# A helical minibinder against an RHS repeat-associated core domain

We began with a 65-residue, three-helix minibinder, modelled against an RHS repeat-associated core domain-containing protein from Flavobacteriales.

Target sequence: MYLLGWIHYSSEEGNYISQDPIGLLGGMVLYGYVSDVNRWLDVFGLSALGGSHGVVTSLNIGNGGESNHMPAFSSTNKASKVKANQPTGPNISKYSGPSTYMNKADHMKTASWGNRGTVRIWREVQEDLIRNGKFGKAMEMDIKDVKRKFGNKYNNGMKDMIDYAIDKGYVINKEGNRLKRKYLHH

Starting binder: MYTEEQQKLFDELKELIKQALKNKSIELKEKIQEVIIKAEEAFGGDNENFNAFVDLAIEEAKAEN

Computed backbone of the complex, before any changes:
Amino acid sequence: MYLLGWIHYSSEEGNYISQDPIGLLGGMVLYGYVSDVNRWLDVFGLSALGGSHGVVTSLNIGNGGESNHMPAFSSTNKASKVKANQPTGPNISKYSGPSTYMNKADHMKTASWGNRGTVRIWREVQEDLIRNGKFGKAMEMDIKDVKRKFGNKYNNGMKDMIDYAIDKGYVINKEGNRLKRKYLHH
Amino acid sequence: MYTEEQQKLFDELKELIKQALKNKSIELKEKIQEVIIKAEEAFGGDNENFNAFVDLAIEEAKAEN
Repeated sequence: MYLLGWIHYSSEEGNYISQDPIGLLGGMVLYGYVSDVNRWLDVFGLSALGGSHGVVTSLNIGNGGESNHMPAFSSTNKASKVKANQPTGPNISKYSGPSTYMNKADHMKTASWGNRGTVRIWREVQEDLIRNGKFGKAMEMDIKDVKRKFGNKYNNGMKDMIDYAIDKGYVINKEGNRLKRKYLHH
Repeated sequence: MYTEEQQKLFDELKELIKQALKNKSIELKEKIQEVIIKAEEAFGGDNENFNAFVDLAIEEAKAEN
């Protein structure tokens, strides 16, 4: 049966409206079962795990985790500033940035967390990608890192995050679908 | 100091967050997202003040819960 902690922050719910109204939550995370009782509160809570930073933060107040920007907000913000002889990226606010809700300890293990030298290089690579119109490639860096470290734990949150990024036009449909197929279907 | 539109959106966002503290739903997720988008537009690219706007709505919703 199932992990109550999982229900509160890291379960999965995809495109509620367009694809699967119930969200196929297979596997033994065996979340809140798909029975017809009140377990749907837990399933709908799972749908709060990806989207804009504003939505993810607002729906997870007090849940102990963190809304993690993918790509990092500092990378996006720096890319939006004029810099000599470099293209300028889109103006995306902190609260509009694509984000996935993560367990706090897991977030601290990601390649983008902190201010180590490797983190600064990570963010510089993302900044360059974003300046050159490759927002999806910058996002891919974080998706790949999370998949490598945590397997399928954050799949539904990242799926919702990618769908939001497509809807905002930060990532074109073709690129967003590529990311979901490559990382989030297996 | 918010414009009339900004103040209307602030009150709406705060109320939606207060509702979310009690009961989550996909409809509520969509409404919050819509208000955030409108508020961002109402700040006309002033991201610093827009971010402060959202920060404050969250803090007030928590305090009034």

The binder leaned mainly on its second and third helices. From the second, Lys29, Ile32 and Gln33 gathered around target Val55, while the third ran along target Ser93, Lys94 and Tyr95. The first helix added contacts with target Ser58 and Ile61.

Every structure and effect on binding here came from computation, not experiment. Each variant carried several binder mutations and was compared with the running best, initially this starting design.

## Threonine in place of Ile36, leucine in place of Glu40 and Ile58

This variant was computed to be strongly unfavorable and could not be placed reliably on the target. Glu40 had hydrogen-bonded to target Ser93 and Ser96, which a leucine side chain cannot do, and threonine offered less nonpolar surface to target Gly54.

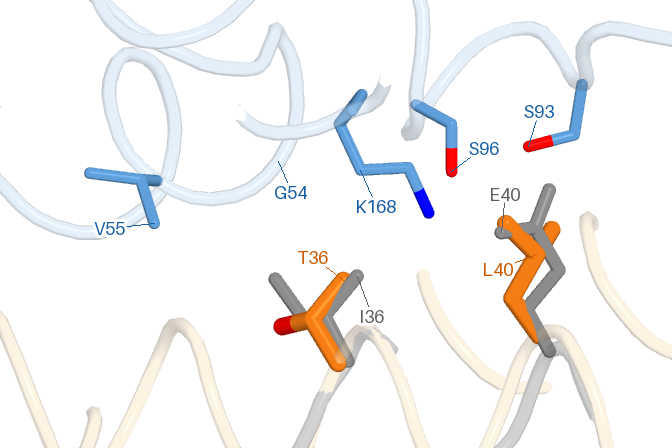
Binder Leu40 and Thr36, laid onto the earlier pose near target Gly54, Ser93 and Ser96, with old side chains gray, new ones orange and target residues blue. Throughout, dashed lines are the polar contacts of just the one model drawn; only those that persist from model to model count as bonds in the text.

## Threonine in place of Asn47, isoleucine in place of Asp55, leucine in place of Ile58

These mutations were expected to hurt badly, and the pose became uncertain. Asp55 had formed a salt bridge with target Lys94 and a hydrogen bond with Tyr95. Isoleucine can supply neither, a plausible part of the cost.

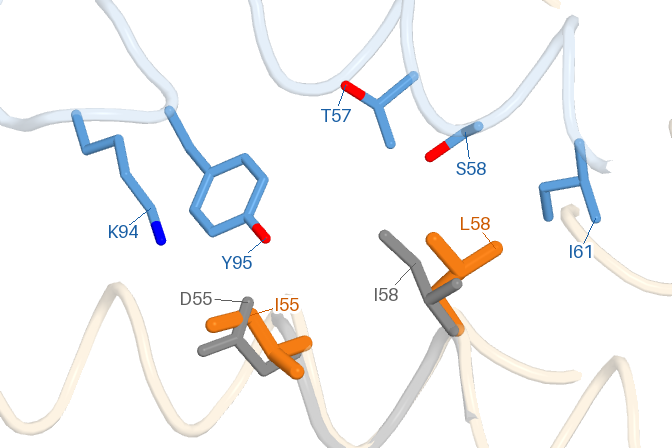
Binder Ile55 and Leu58, laid onto the earlier pose near target Ile61, Lys94 and Tyr95.

## Asparagine in place of Asp11, glutamine in place of Ile26, aspartate in place of Asn51

This combination was computed to be favorable and became the running best. Asn51 had simply rested against target Lys94 and Tyr95, whereas Asp51 also hydrogen-bonded to their backbone. A carboxylate is a good partner for backbone NH groups, and with position 11 off the interface and 26 at its fringe, Asp51 was the likeliest contributor, though never tested alone. Binder Lys24 also gained contact with target Ala48.

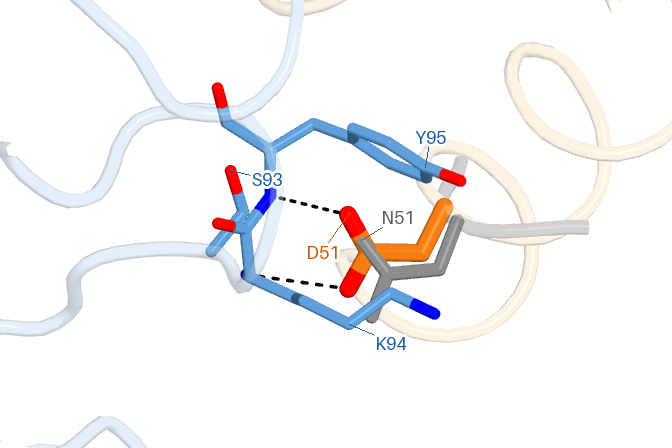
Aspartate in place of binder Asn51, beside target Ser93, Lys94 and Tyr95.

## Tryptophan in place of Phe50, asparagine in place of Asp51, glutamate in place of Asp55

The result was computed to be very unfavorable, with no dependable pose. Restoring asparagine probably surrendered the new backbone bonds, while the larger side chains at 50 and 55 may have crowded target Ser93 to Tyr95.

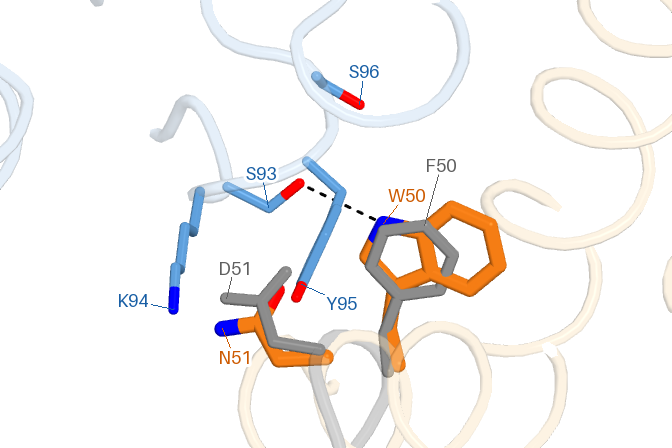
Binder Asn51 and Trp50 near target Ser93, Lys94 and Tyr95.

## Tyrosine in place of Lys29 and Gln33, leucine in place of Ile58

We again had a variant expected to hurt greatly, its placement unresolved. Lys29 had hydrogen-bonded to the backbone of target Ser47 and Gly50 and paired with Asp160. A neutral aromatic ring could hardly reproduce that network.

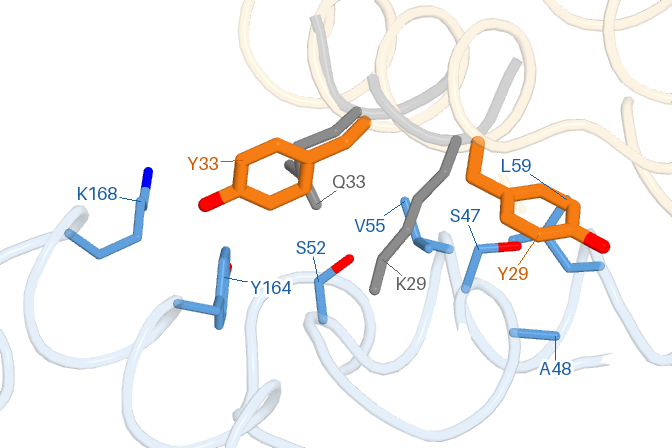
Binder Tyr29 and Tyr33, laid onto the earlier pose near target Ser47, Ser52 and Val55.

## Tryptophan in place of Asp51, valine in place of Asp55, isoleucine in place of Lys62

Together these were computed to be highly unfavorable, leaving the binding mode in doubt. Both carboxylates facing target Lys94 and Tyr95 were gone, suggesting that hydrophobic surface was a poor substitute for polar bonds there.

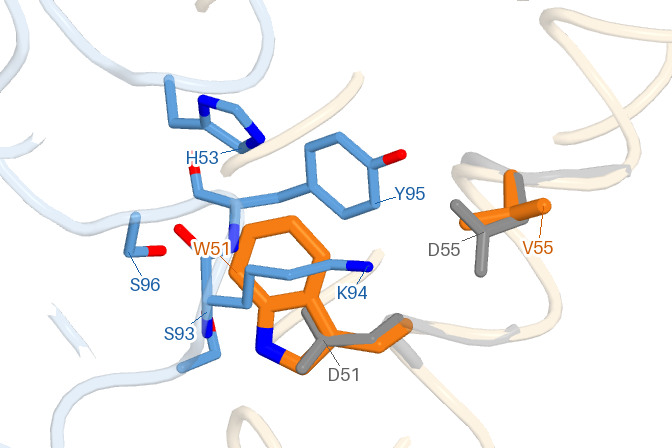
Binder Trp51 and Val55, laid onto the earlier pose near target Lys94 and Tyr95.

## Methionine in place of Ile17, glutamate in place of Lys29, threonine in place of Phe50

This set was expected to hurt severely and gave no trustworthy complex. Charge reversal at 29 would turn attraction to target Asp160 into repulsion, and threonine removed the ring that had lain against target Ser93 and Tyr95.

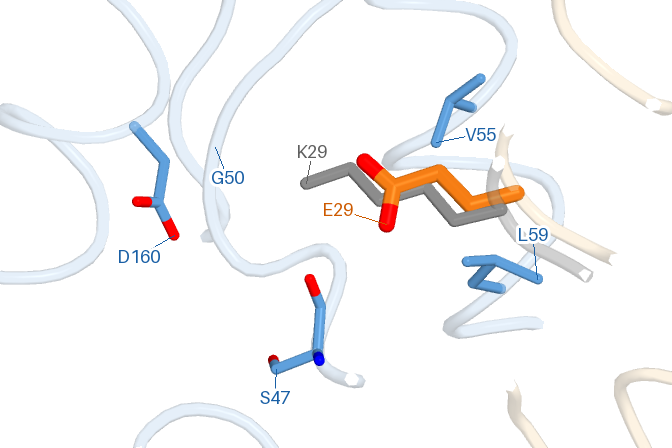
Glutamate in place of binder Lys29, near target Ser47, Gly50 and Asp160.

## Tyrosine in place of Leu21, aspartate in place of Gln33, alanine in place of Val54

The change was computed to be unfavorable. Tyr21 still met target Ile61, and Ala54 still met Tyr95. The shorter Asp33, however, lost glutamine's hydrogen bond to target Ser52 and its contact with Tyr164, while Lys29 let go of target Gly50. New contacts with target Leu59 apparently did not compensate.

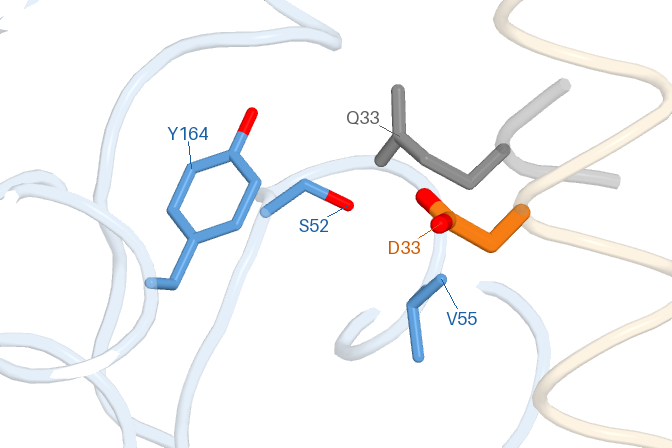
Aspartate in place of binder Gln33, near target Ser52, Val55 and Tyr164.

## Threonine in place of Ile17, serine in place of Asp51, isoleucine in place of Val54

These were expected to hurt considerably. Thr17 gained a hydrogen bond to target Ser58, and Ile54 stayed against Tyr95. But Ser51 lost the bonds to the target's Lys94 and Tyr95 backbone, which may have mattered more, and binder Ile58 slipped off target Ile61.

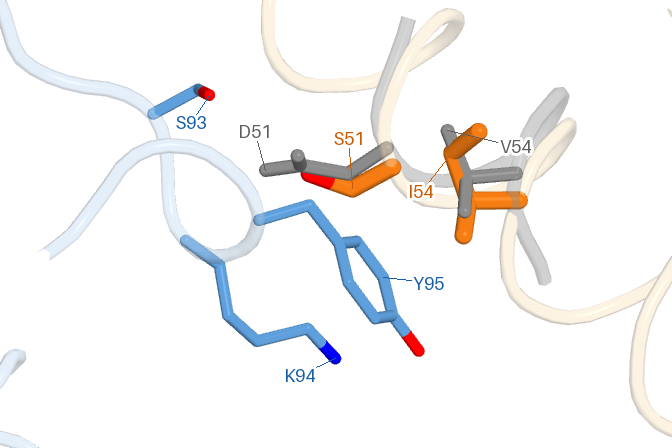
Binder Ser51 and Ile54 beside target Ser93, Lys94 and Tyr95.

## Leucine in place of Ile32, serine in place of Ile36, methionine in place of Asp51

Here the effect was computed to be sharply unfavorable, and the pose was unreliable. Methionine could not replace aspartate's hydrogen bonding, and the other mutations altered the nonpolar face that had covered target Gly54, Val55 and Ser58.

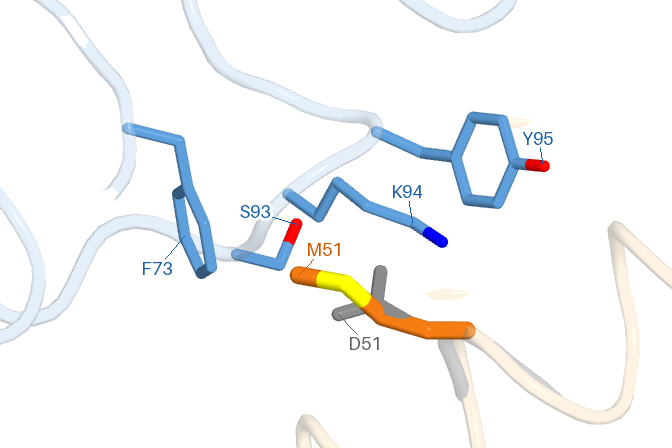
Binder Met51, laid onto the earlier pose near target Ser93, Lys94 and Tyr95.

## Tyrosine in place of Ile32, alanine in place of Glu40, arginine in place of Asn47

This trio was expected to hurt a great deal and found no convincing placement. Alanine removed Glu40's links to target Ser93, Ser96 and, in the running best, Lys168. The bulkier residues may also have fitted poorly at target Val55 and Asn91.

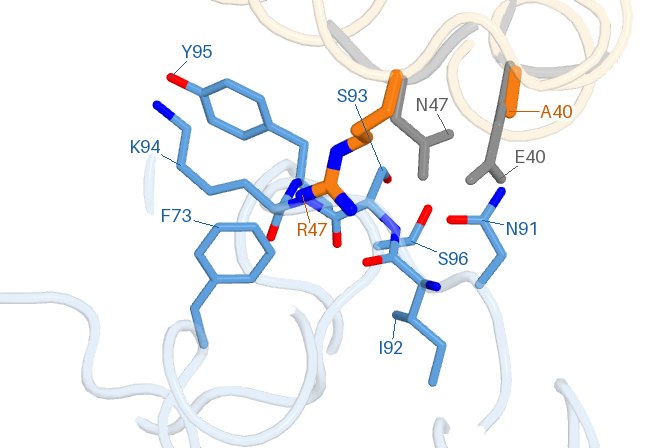
Binder Arg47 and Ala40, laid onto the earlier pose near target Asn91, Ser93 and Ser96.

## Leucine in place of Asn47, threonine in place of Asp51, isoleucine in place of Val54

The variant was computed to be unfavorable. All three residues still touched the target, but Leu47 lost the hydrogen bond to target Asn91, and Thr51 lost those to the Lys94 and Tyr95 backbone. Contact alone seemed insufficient along this loop and the helix following it.

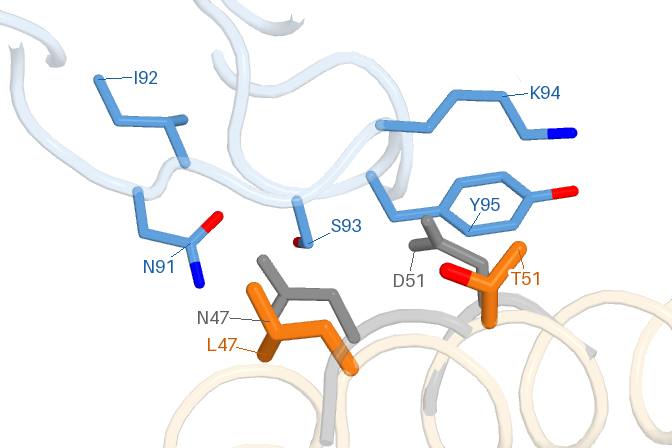
Binder Thr51 and Leu47 beside target Asn91, Ser93, Lys94 and Tyr95.

## Leucine in place of Gln26, histidine in place of Asp51, phenylalanine in place of Ile58

These mutations were expected to hurt heavily, with the pose left unsettled. Histidine lacked aspartate's negative charge, and phenylalanine may have been too large for the space by target Ile61 and Tyr95.

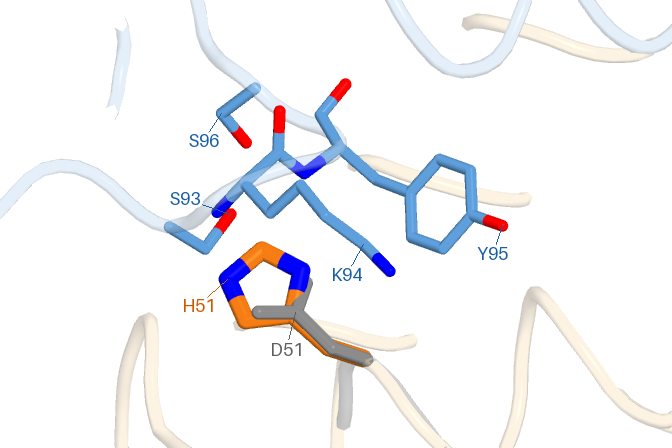
Binder His51, laid onto the earlier pose near target Lys94 and Tyr95.

## Tyrosine in place of Gln26, arginine in place of Lys29, leucine in place of Gln33

The outcome was computed to be deeply unfavorable, and no reliable arrangement emerged. Arginine kept the charge at 29, but its broader tip may not have suited lysine's niche. Leucine also could not hydrogen-bond to target Ser52, so the cause stayed open.

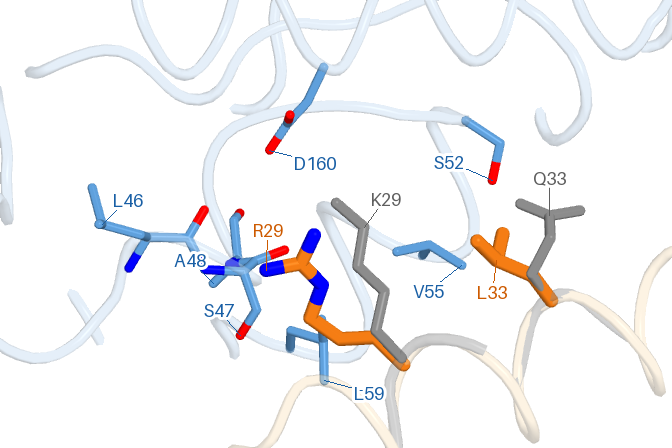
Binder Arg29 and Leu33, laid onto the earlier pose near target Ser47, Ser52 and Asp160.

## Arginine in place of Lys24, serine in place of Gln33, glutamate in place of Asp51

This variant was expected to hurt substantially. Arg24 added a hydrogen bond to target Asn60, but Ser33 only grazed Val55, and Glu51 kept the backbone bond to Lys94 while losing that to Tyr95. Binder Lys29 also parted from target Gly50 and Asp160. Those losses probably outweighed the gain.

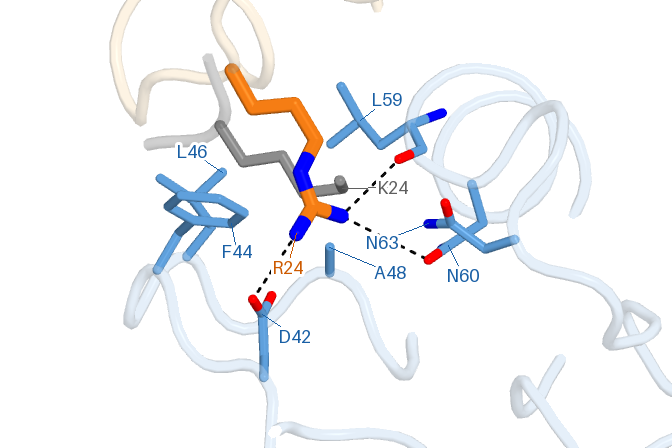
Arginine in place of binder Lys24, near target Leu46, Leu59 and Asn60.

## Lysine in place of Glu4, leucine in place of Ile36, aspartate in place of Ile37

These were expected to help and were carried into a new running best. Ile37 had only brushed target Lys168, whereas Asp37 formed a salt bridge with it, a plausible source of the gain. Leu36 still covered target Gly54, and position 4 stayed off the interface. Binder Ala20 and Leu28 picked up target Leu59, although Phe50 left Tyr95.

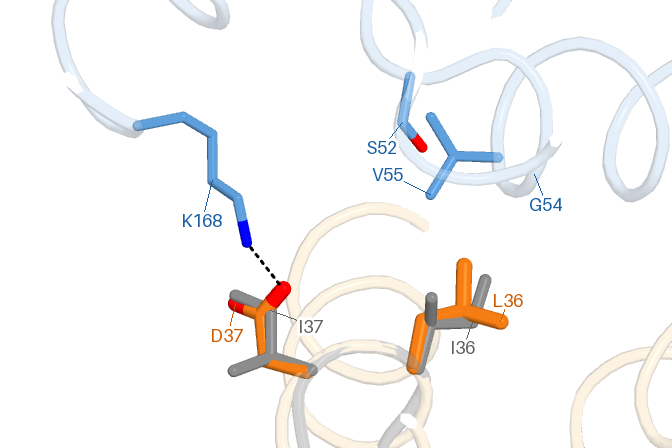
Binder Leu36 and Asp37 beside target Gly54, Val55 and Lys168.

## Proline in place of Lys24, tyrosine in place of Asp51, methionine in place of Lys62

The combination was computed to be strongly unfavorable. Proline gave up lysine's contact and hydrogen bond with target Leu59, and binder Ala20 and Leu28 lost that residue too. Tyr51 kept the backbone bond to target Lys94 but not Tyr95, while Met62 stayed on Ile61. Both ends of the interface seemed to loosen.

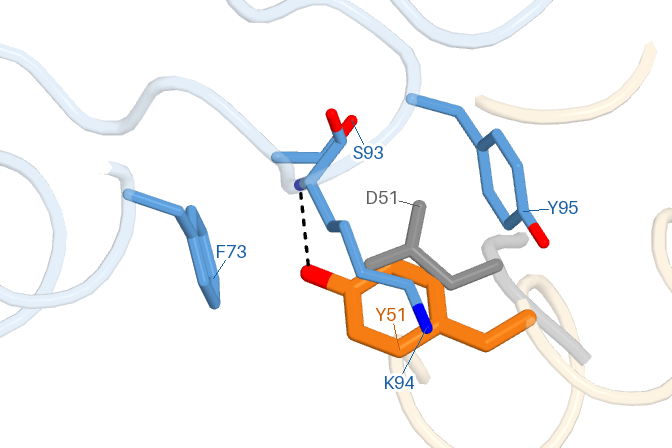
Tyrosine in place of binder Asp51, near target Ser93, Lys94 and Tyr95.

## Alanine in place of Ser25, lysine in place of Gln33, aspartate in place of Glu40

This set was expected to hurt markedly. Lys33 found a salt bridge with target Asp167 but abandoned Ser52 and Val55. The shorter Asp40 held target Ser96 while losing Ser93 and Lys168, suggesting that reach mattered as well as charge. Position 25 had been only marginally involved.

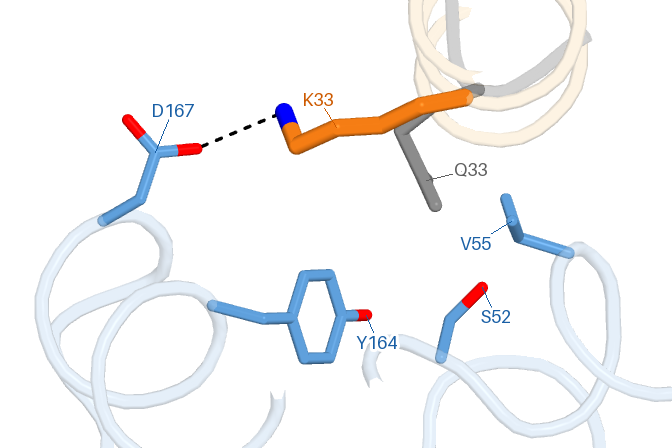
Lysine in place of binder Gln33, near target Ser52, Tyr164 and Asp167.

## The overall best design and what the predictions favored

The best design carried Lys4, Asn11, Gln26, Leu36, Asp37 and Asp51. It was computed to be far more favorable than the start, with a confidently modelled interface.

Final binder: MYTKEQQKLFNELKELIKQALKNKSQELKEKIQEVLDKAEEAFGGDNENFDAFVDLAIEEAKAEN

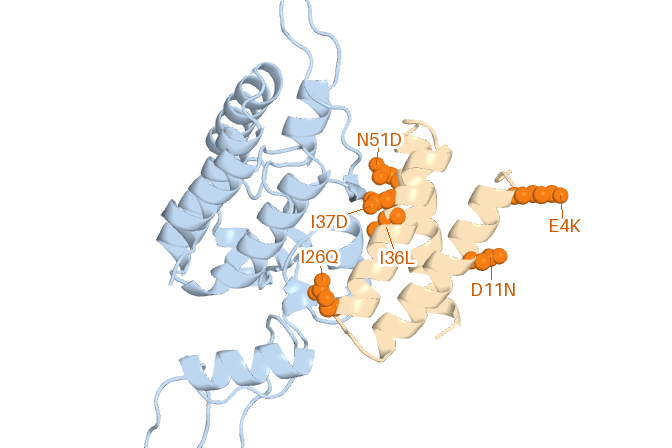
The final complex, with the target pale blue, the binder pale orange and side chains differing from the start as orange spheres.

The predictions favored precisely placed polar groups around a compact nonpolar patch. On the binder's second helix, that meant lysine at 29 for target Asp160 and the nearby backbone, glutamine at 33 for target Ser52, and aspartate at 37 and glutamate at 40 for target Lys168. On the third, it meant asparagine at 47 for target Asn91, and aspartates at 51 and 55 for target Lys94 and Tyr95.

Aliphatic side chains at binder positions 21, 28, 32, 36, 54 and 58 covered the target from Gly54 to Ile61 and at Tyr95, with Lys24 holding target Leu59.

The predictions argued against trading these polar anchors for hydrophobic bulk, reversing the charge at 29, or changing an anchor's length even with its charge preserved. Since mutations always came in groups, each single-position preference remained an inference.